An arginine on a loop marks one end of this binding site, offering a positive charge beside a run of strands with both greasy and polar side chains. The target is a protein from Methanomicrobiales annotated as integral membrane protein CcmA involved in cell shape determination-like protein, possibly just one domain of it.

Target sequence: MKVYRHGDTYIAPNGSFFDGNVKIDGNFIVPAETHVWGNMVVAGCLELGPGSTVGGSIEAASIVIGHDARIKGPVRVSETATICDNACLHSIRAGGDITLRPGVRIGDVNSAETIFVYGKVTSERLFGRAVKVYGI

The starting binder has 64 residues and three helices: MSEETIKKLKKIKKRLEKIKEMYRESGFVESEEELERILRDYFEIMVAAVLPDEEYERVMKMVN

Predicted structure:
Amino acid sequence: MKVYRHGDTYIAPNGSFFDGNVKIDGNFIVPAETHVWGNMVVAGCLELGPGSTVGGSIEAASIVIGHDARIKGPVRVSETATICDNACLHSIRAGGDITLRPGVRIGDVNSAETIFVYGKVTSERLFGRAVKVYGI
Amino acid sequence: MSEETIKKLKKIKKRLEKIKEMYRESGFVESEEELERILRDYFEIMVAAVLPDEEYERVMKMVN
């Protein structure tokens, strides 16, 4: 499966399928409907396009998860995370702020800073320095 | 729109132009229509990552 690198940033082709683990030594920007069978380890920021799936766990510096994405394993980031509308995650731990947008379904959410919750979100436990809920 | 929001949107646009060049150089896209679709998806998630919720909603309404 191919990736293209310029500087610190990698991109993948539209409709990519990675049938194993993915390790990227920089930032990774992944288009919609990309499917990763295994685990992802991204040294920088991972931006995962809408509708993408990851079968395993994710480790990154920061993450943005596109709407309707599905992550089967735990997510761990050292900085911030943004989880867009209707995404479904196992669990997440971040050193920075975590933003959960409407319709997200997730288990435990653990932030060393602030958890922002926008609209209706389904979760188990929220652990943060602060938890701020907007829009009910 | 606030001056801060406009500045953030300009940075996102610069990022997307570089990504557009990467897709063209790599040969990963077959058409301009495919490329515009990819960039629109990236724009959405990049905006979600940097703007407060009300600004995100306003911006997404403007581009849709």
């Amino acid at each position: 499966m191919k990736v293209y690198r310029h500087g610190d940033t990698y991109i993948a082709p539209n409709g990519s399928f990675f049938d194993g683990n993915v390790k990227i030594d920089g930032n990774f920007i992944v288009p919609a409907e990309t499917h990763v069978w295994g685990n992802m380890v991204v040294a920088g920021c991972l931006e995962l396009g809408p509708g993408s799936t990851v079968g395993g766990s994710i480790e990154a510096a920061s993450i943005v998860i596109g709407h309707d994405a599905r992550i089967k394993g735990p997510v761990r980031v050292s900085e911030t995370a943004t989880i867009c509308d209707n995404a479904c995650l196992h669990s997440i731990r971040a050193g920075g702020d975590i933003t959960l947008r409407p319709g997200v379904r997730i288990g435990d959410v653990n932030s060393a800073e602030t958890i922002f919750v926008y609209g209706k979100v389904t979760s188990e436990r929220l652990f943060g320095r602060a938890v701020k809920v907007y829009g009910i | 729109m606030s001056e801060e929001t406009i500045k953030k949107l300009k940075k996102i646009k610069k990022r997307l132009e570089k990504i557009k060049e990467m897709y063209r150089e790599s040969g990963f896209v077959e058409s301009e229509e495919e490329l515009e679709r990819i960039l629109r998806d990236y724009f959405e998630i990049m905006v979600a990552a940097v703007l407060p919720d009300e600004e995100y909603e306003r911006v997404m309404k403007m581009v849709n």

Nothing here is measured in a lab: a prediction model computes both the structures and the effect of each step.

## Step 1: S26M+F28V

What does S26M+F28V do? The binder's S26 rests against target Y4, while F28, in the loop after helix 1, touches target K2, V3, Y4, I11, A12 and P13.

Prediction: computed binding goes down sharply. M26 reaches target Y4, I11 and P13, but V28 only grazes P13 and N14. Losing the broad aromatic ring is a likely cause, though methionine may contribute.

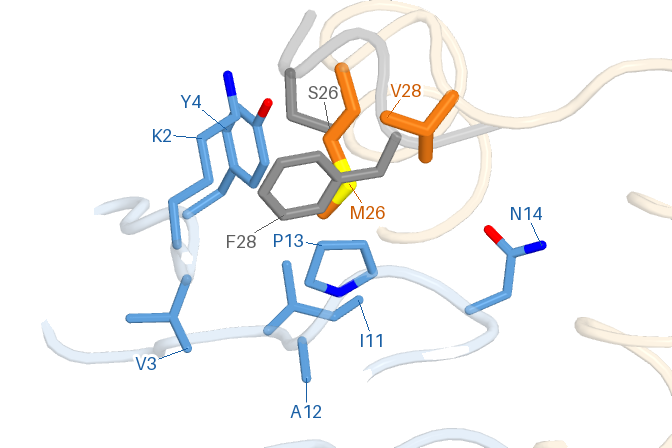
S26M+F28V near target Y4, I11 and P13, with old side chains gray, new ones orange and target residues blue. Here and below, any dashes link polar atoms that lie close in one sampled model; a bond that most other predictions lack is treated as absent in the text.

## Step 2: R15F+Y23N

How does R15F+Y23N fare? In helix 1, R15 forms a salt bridge with target E47. Y23 lies against target I11 and hydrogen-bonds to the backbone of A12.

Prediction: the pair is strongly disfavored by the calculation. The model cannot place this binder reliably. Phenylalanine cannot form a salt bridge and asparagine is much shorter than tyrosine, so either edit could be responsible.

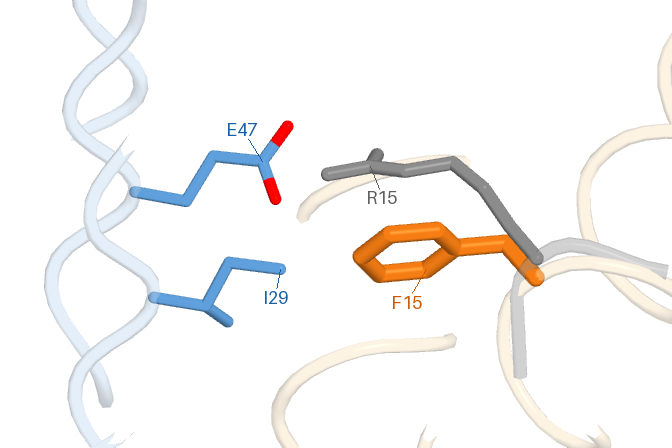
R15F near target I29 and E47, with the variant laid onto the earlier pose.

## Step 3: E44P+A48P

What about E44P+A48P in helix 2? E44 only brushes target H67, and A48 sits at the fringe of target T82, C84 and R101.

Prediction: a large drop in affinity is expected. P48 meets target C84 and R101, but binder Y42 loses target V30 and P31 while gaining E47. Proline lacks the backbone NH a helix needs, so two probably distort this one.

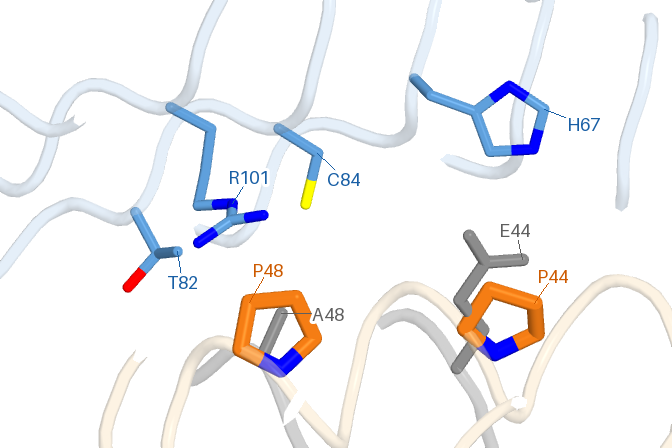
E44P+A48P beside target H67, T82, C84 and R101.

## Step 4: R15H+M22F

Where does R15H+M22F take the design? R15 pairs with target E47, and M22, also in helix 1, nestles against target Y4, H6, T9 and I11.

Prediction: this variant is far inferior by the score. H15 hydrogen-bonds to target E47 in place of the salt bridge, and F22 loses target Y4. The weaker charge pairing, the rigid ring or both may be at fault.

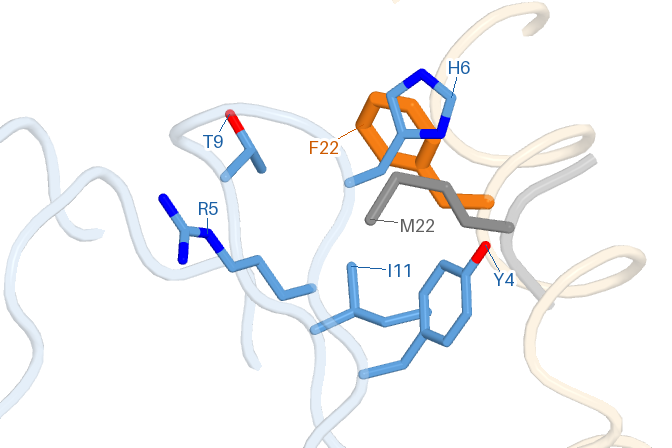
M22F among target Y4, H6, T9 and I11.

## Step 5: Y56R

What follows from Y56R? In helix 3, Y56 leans on the loop arginine, target R101.

Prediction: the edit is predicted to impair binding. R56 still touches target R101, but brings a second positive charge close to it. Repulsion is the likely explanation.

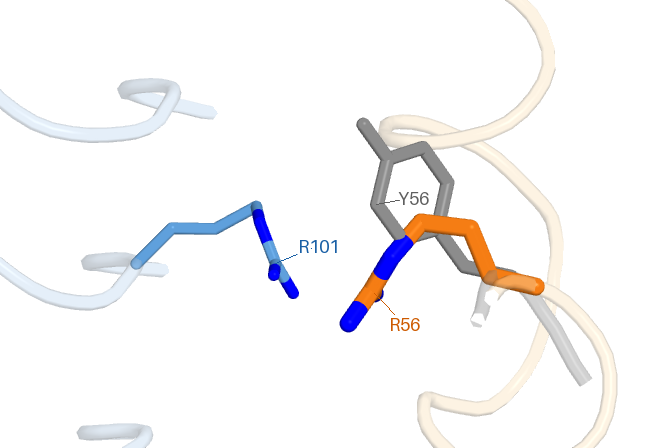
Y56R next to target R101.

## Step 6: I38V

Does I38V matter? I38, in helix 2, contacts target N14.

Prediction: computed binding goes up, and this design becomes the current lead. V38 keeps the contact, binder F28 gains a backbone-to-backbone hydrogen bond with target N14, and binder E34 now touches N14 too. One less carbon may let this target loop settle closer.

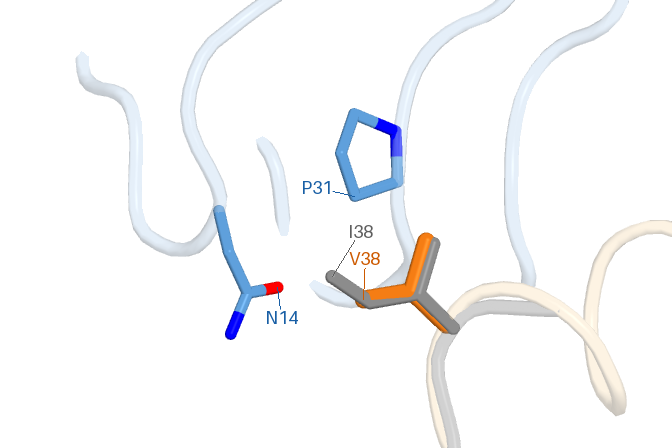
I38V beside target N14 and P31.

## Step 7: Y42L+K61R

With V38 in place, what does Y42L+K61R do? Y42 in helix 2 covers target I29, V30 and P31, while K61 in helix 3 has no lasting contact with the target.

Prediction: the pair is expected to enhance affinity, and both edits join the current lead. L42 keeps only target I29, but binder V38, I45 and M46 gain contacts with target P31, V64 and E47, respectively. The smaller leucine may seat helix 2 better. R61 stays off the interface, though neither edit is tested alone.

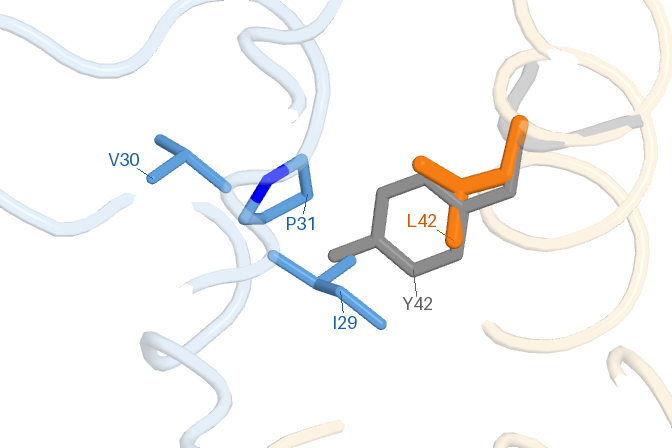
Y42L against target I29, V30 and P31.

## Step 8: E34D+D53N

How does E34D+D53N compare? E34 in helix 2 hydrogen-bonds to target N14. D53 in helix 3 forms a salt bridge with target R101 and touches Y118.

Prediction: computed binding holds about level, so the current lead stays. The shorter D34 just skims target N14, while N53 hydrogen-bonds to R101 and retains Y118. Binder E57 also pairs with that arginine, which may cushion the lost charge.

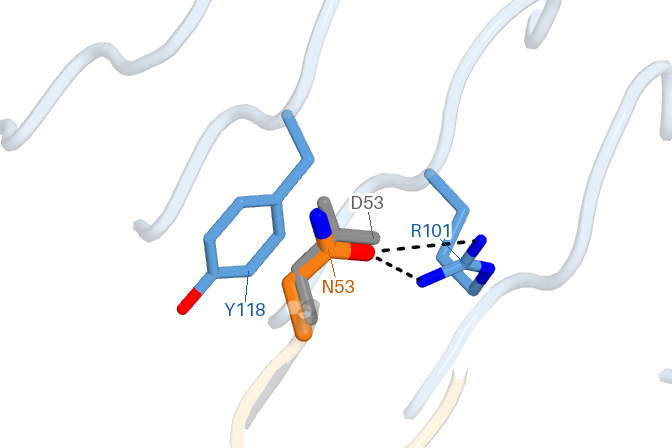
D53N with target R101 and Y118.

## Step 9: T5S+E30D

What comes of T5S+E30D? Neither T5 in helix 1 nor E30 in the following loop keeps in touch with the target.

Prediction: the calculation shows no real preference. S5 and D30 also stay off the interface, where such conservative edits plausibly matter little.

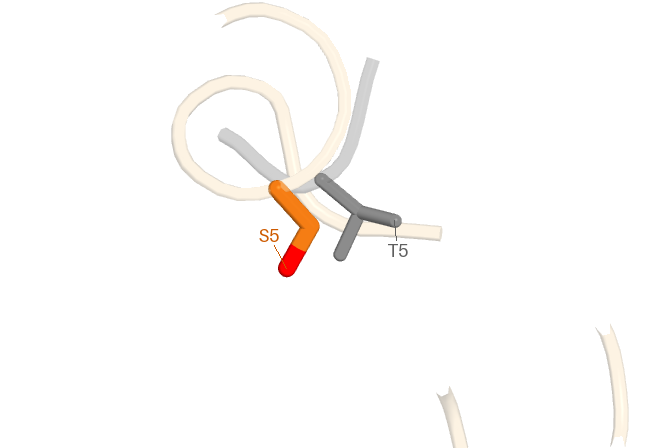
T5S, with no target residue close enough to draw.

## Step 10: A48V+E57D

And A48V+E57D? A48 lightly contacts target T82, C84 and R101. E57, in helix 3, forms a salt bridge with R101 while lying near the like-charged target D85.

Prediction: binding is predicted to be severely impaired. The binder shifts, and neither new residue holds a contact. Valine may crowd a tight spot, or aspartate may be too short to reach target R101.

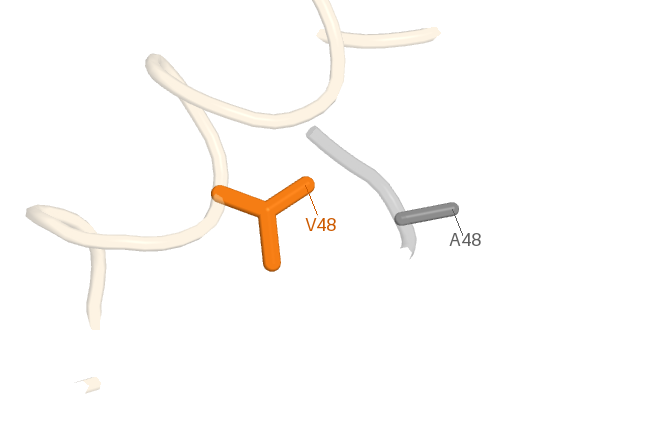
A48V, with the old binder laid onto the new pose and no target residue close enough to draw.

## Step 11: E30D+D53N

What happens with E30D+D53N? E30 is off the interface, and D53 contacts target R101 and Y118.

Prediction: the variant is about equal by the score. N53 again replaces the salt bridge with a hydrogen bond and keeps target Y118, suggesting that a neutral polar group suffices here.

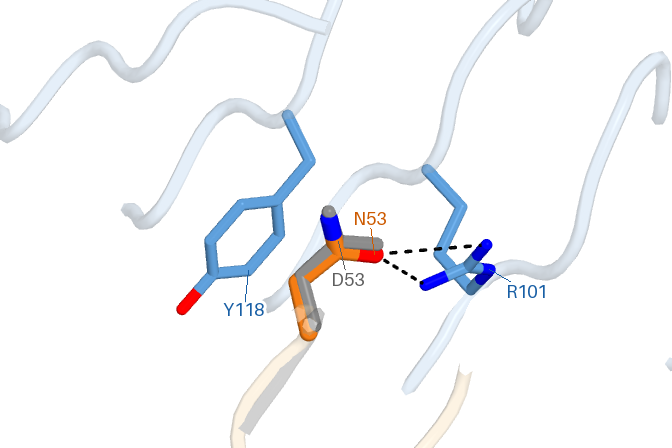
D53N alongside target R101 and Y118.

## Step 12: I45M

What is the effect of I45M? I45, in helix 2, sits against target E47, P50, V64 and C84.

Prediction: affinity is expected to stay much the same. M45 keeps target E47 and V64, trading P50 and C84 for L48, G49 and G66. Binder V38 loses target N14, and binder M46 loses E47. The gains and losses may cancel.

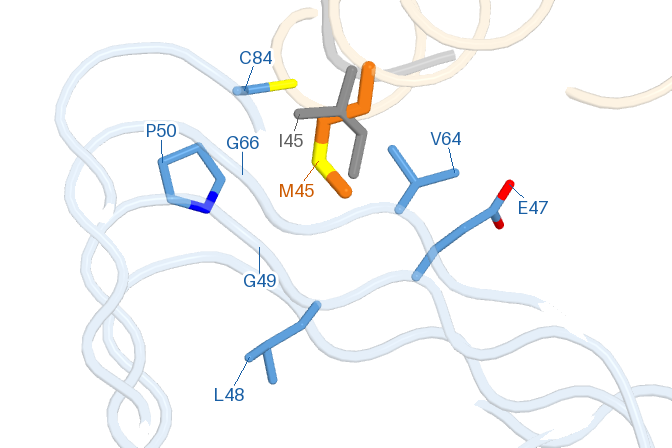
I45M amid target E47, P50, V64 and C84.

## Step 13: E30D

What does E30D do alone? The loop residue E30 has no regular partner on the target.

Prediction: computed binding hardly moves. D30 keeps the charge and likewise finds no partner.

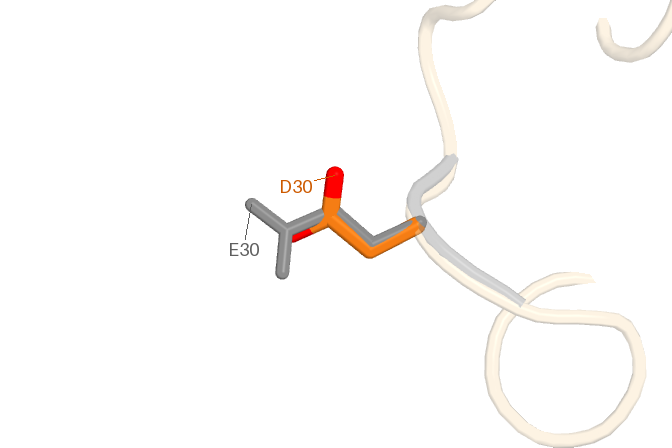
E30D, with no target residue near enough to show.

## Step 14: F28V+L42V

How is F28V+L42V received? F28 spans target K2, V3, Y4, I11, A12 and P13, and its backbone bonds to N14. L42 touches target I29.

Prediction: the calculation heavily disfavors the pair. No dependable binding arrangement emerges. Both edits remove hydrophobic bulk, and the result echoes step 1, although F28V has a companion edit each time.

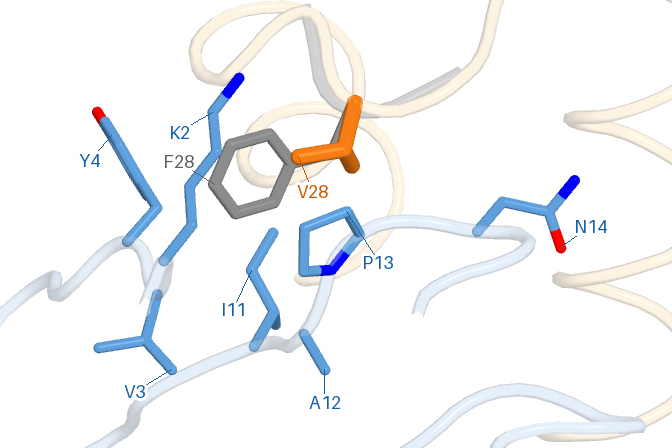
F28V near target Y4, I11 and P13, with the variant laid onto the earlier pose.

## Step 15: E34D+I45M

What does E34D+I45M bring? E34 hydrogen-bonds to target N14, and I45 meets target E47, P50, V64 and C84.

Prediction: the variant roughly ties with the current lead by the score. D34 gives up the hydrogen bond, and M45 rearranges contacts as in step 12. That bond appears dispensable.

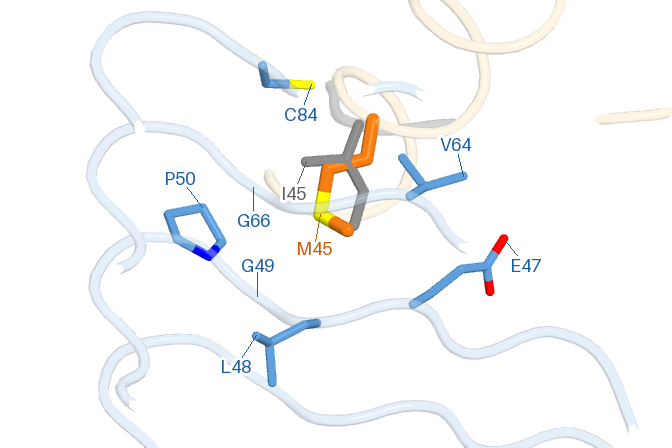
I45M near target E47, G49, V64 and G66.

## Step 16: E25L+S26Y

What results from E25L+S26Y in helix 1? Both E25 and S26 touch target Y4, and E25 also hydrogen-bonds to it.

Prediction: the pair is expected to reduce affinity greatly. L25 loses contact, Y26 hydrogen-bonds to target Y4, and binder M22 loses target T9, as in step 1. Both steps enlarge position 26, so crowding is possible, but so is a cost from losing the glutamate.

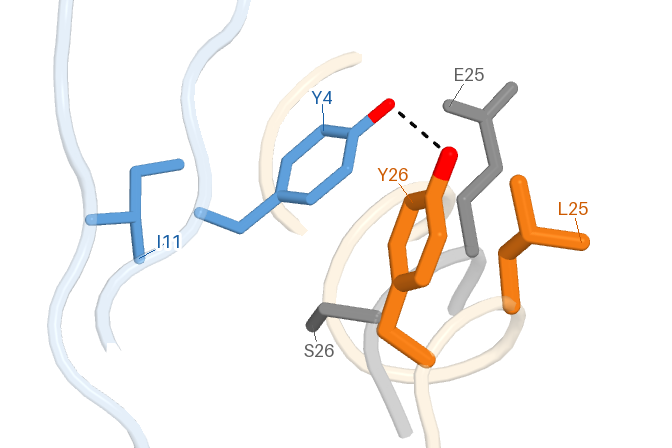
E25L+S26Y beside target Y4 and I11.

## What this target wants

The best design comes from step 7 and carries I38V+Y42L+K61R. It is predicted to bind better than the start, with a confidently modelled interface.

Final sequence: MSEETIKKLKKIKKRLEKIKEMYRESGFVESEEELERVLRDLFEIMVAAVLPDEEYERVMRMVN

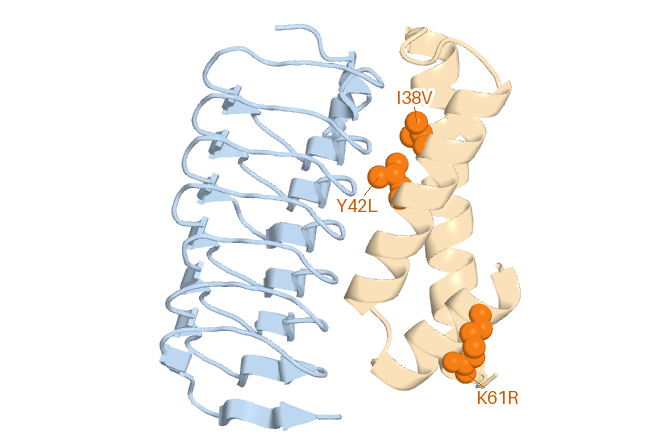
The final complex, with the target pale blue, the binder pale orange and side chains that differ from the start as orange spheres.

Around target Y4 and I11, the predictions favor keeping the binder's aromatic F28 and Y23, flexible M22, polar E25 and small S26. They also favor the positive R15 opposite target E47. All this evidence comes from paired edits, so individual contributions remain uncertain.

In helix 2, they favor modest hydrophobic side chains: valine at 38 by target N14 and P31, probably leucine at 42 on I29, and isoleucine or methionine at 45 over V64. Position 48 seems best left as alanine, and the helix free of prolines.

Facing target R101, the predictions favor tyrosine over a positive arginine at binder position 56, and probably the long, acidic glutamate at 57, while 53 accepts aspartate or asparagine. Conservative edits at 5, 30 and 34 make little computed difference.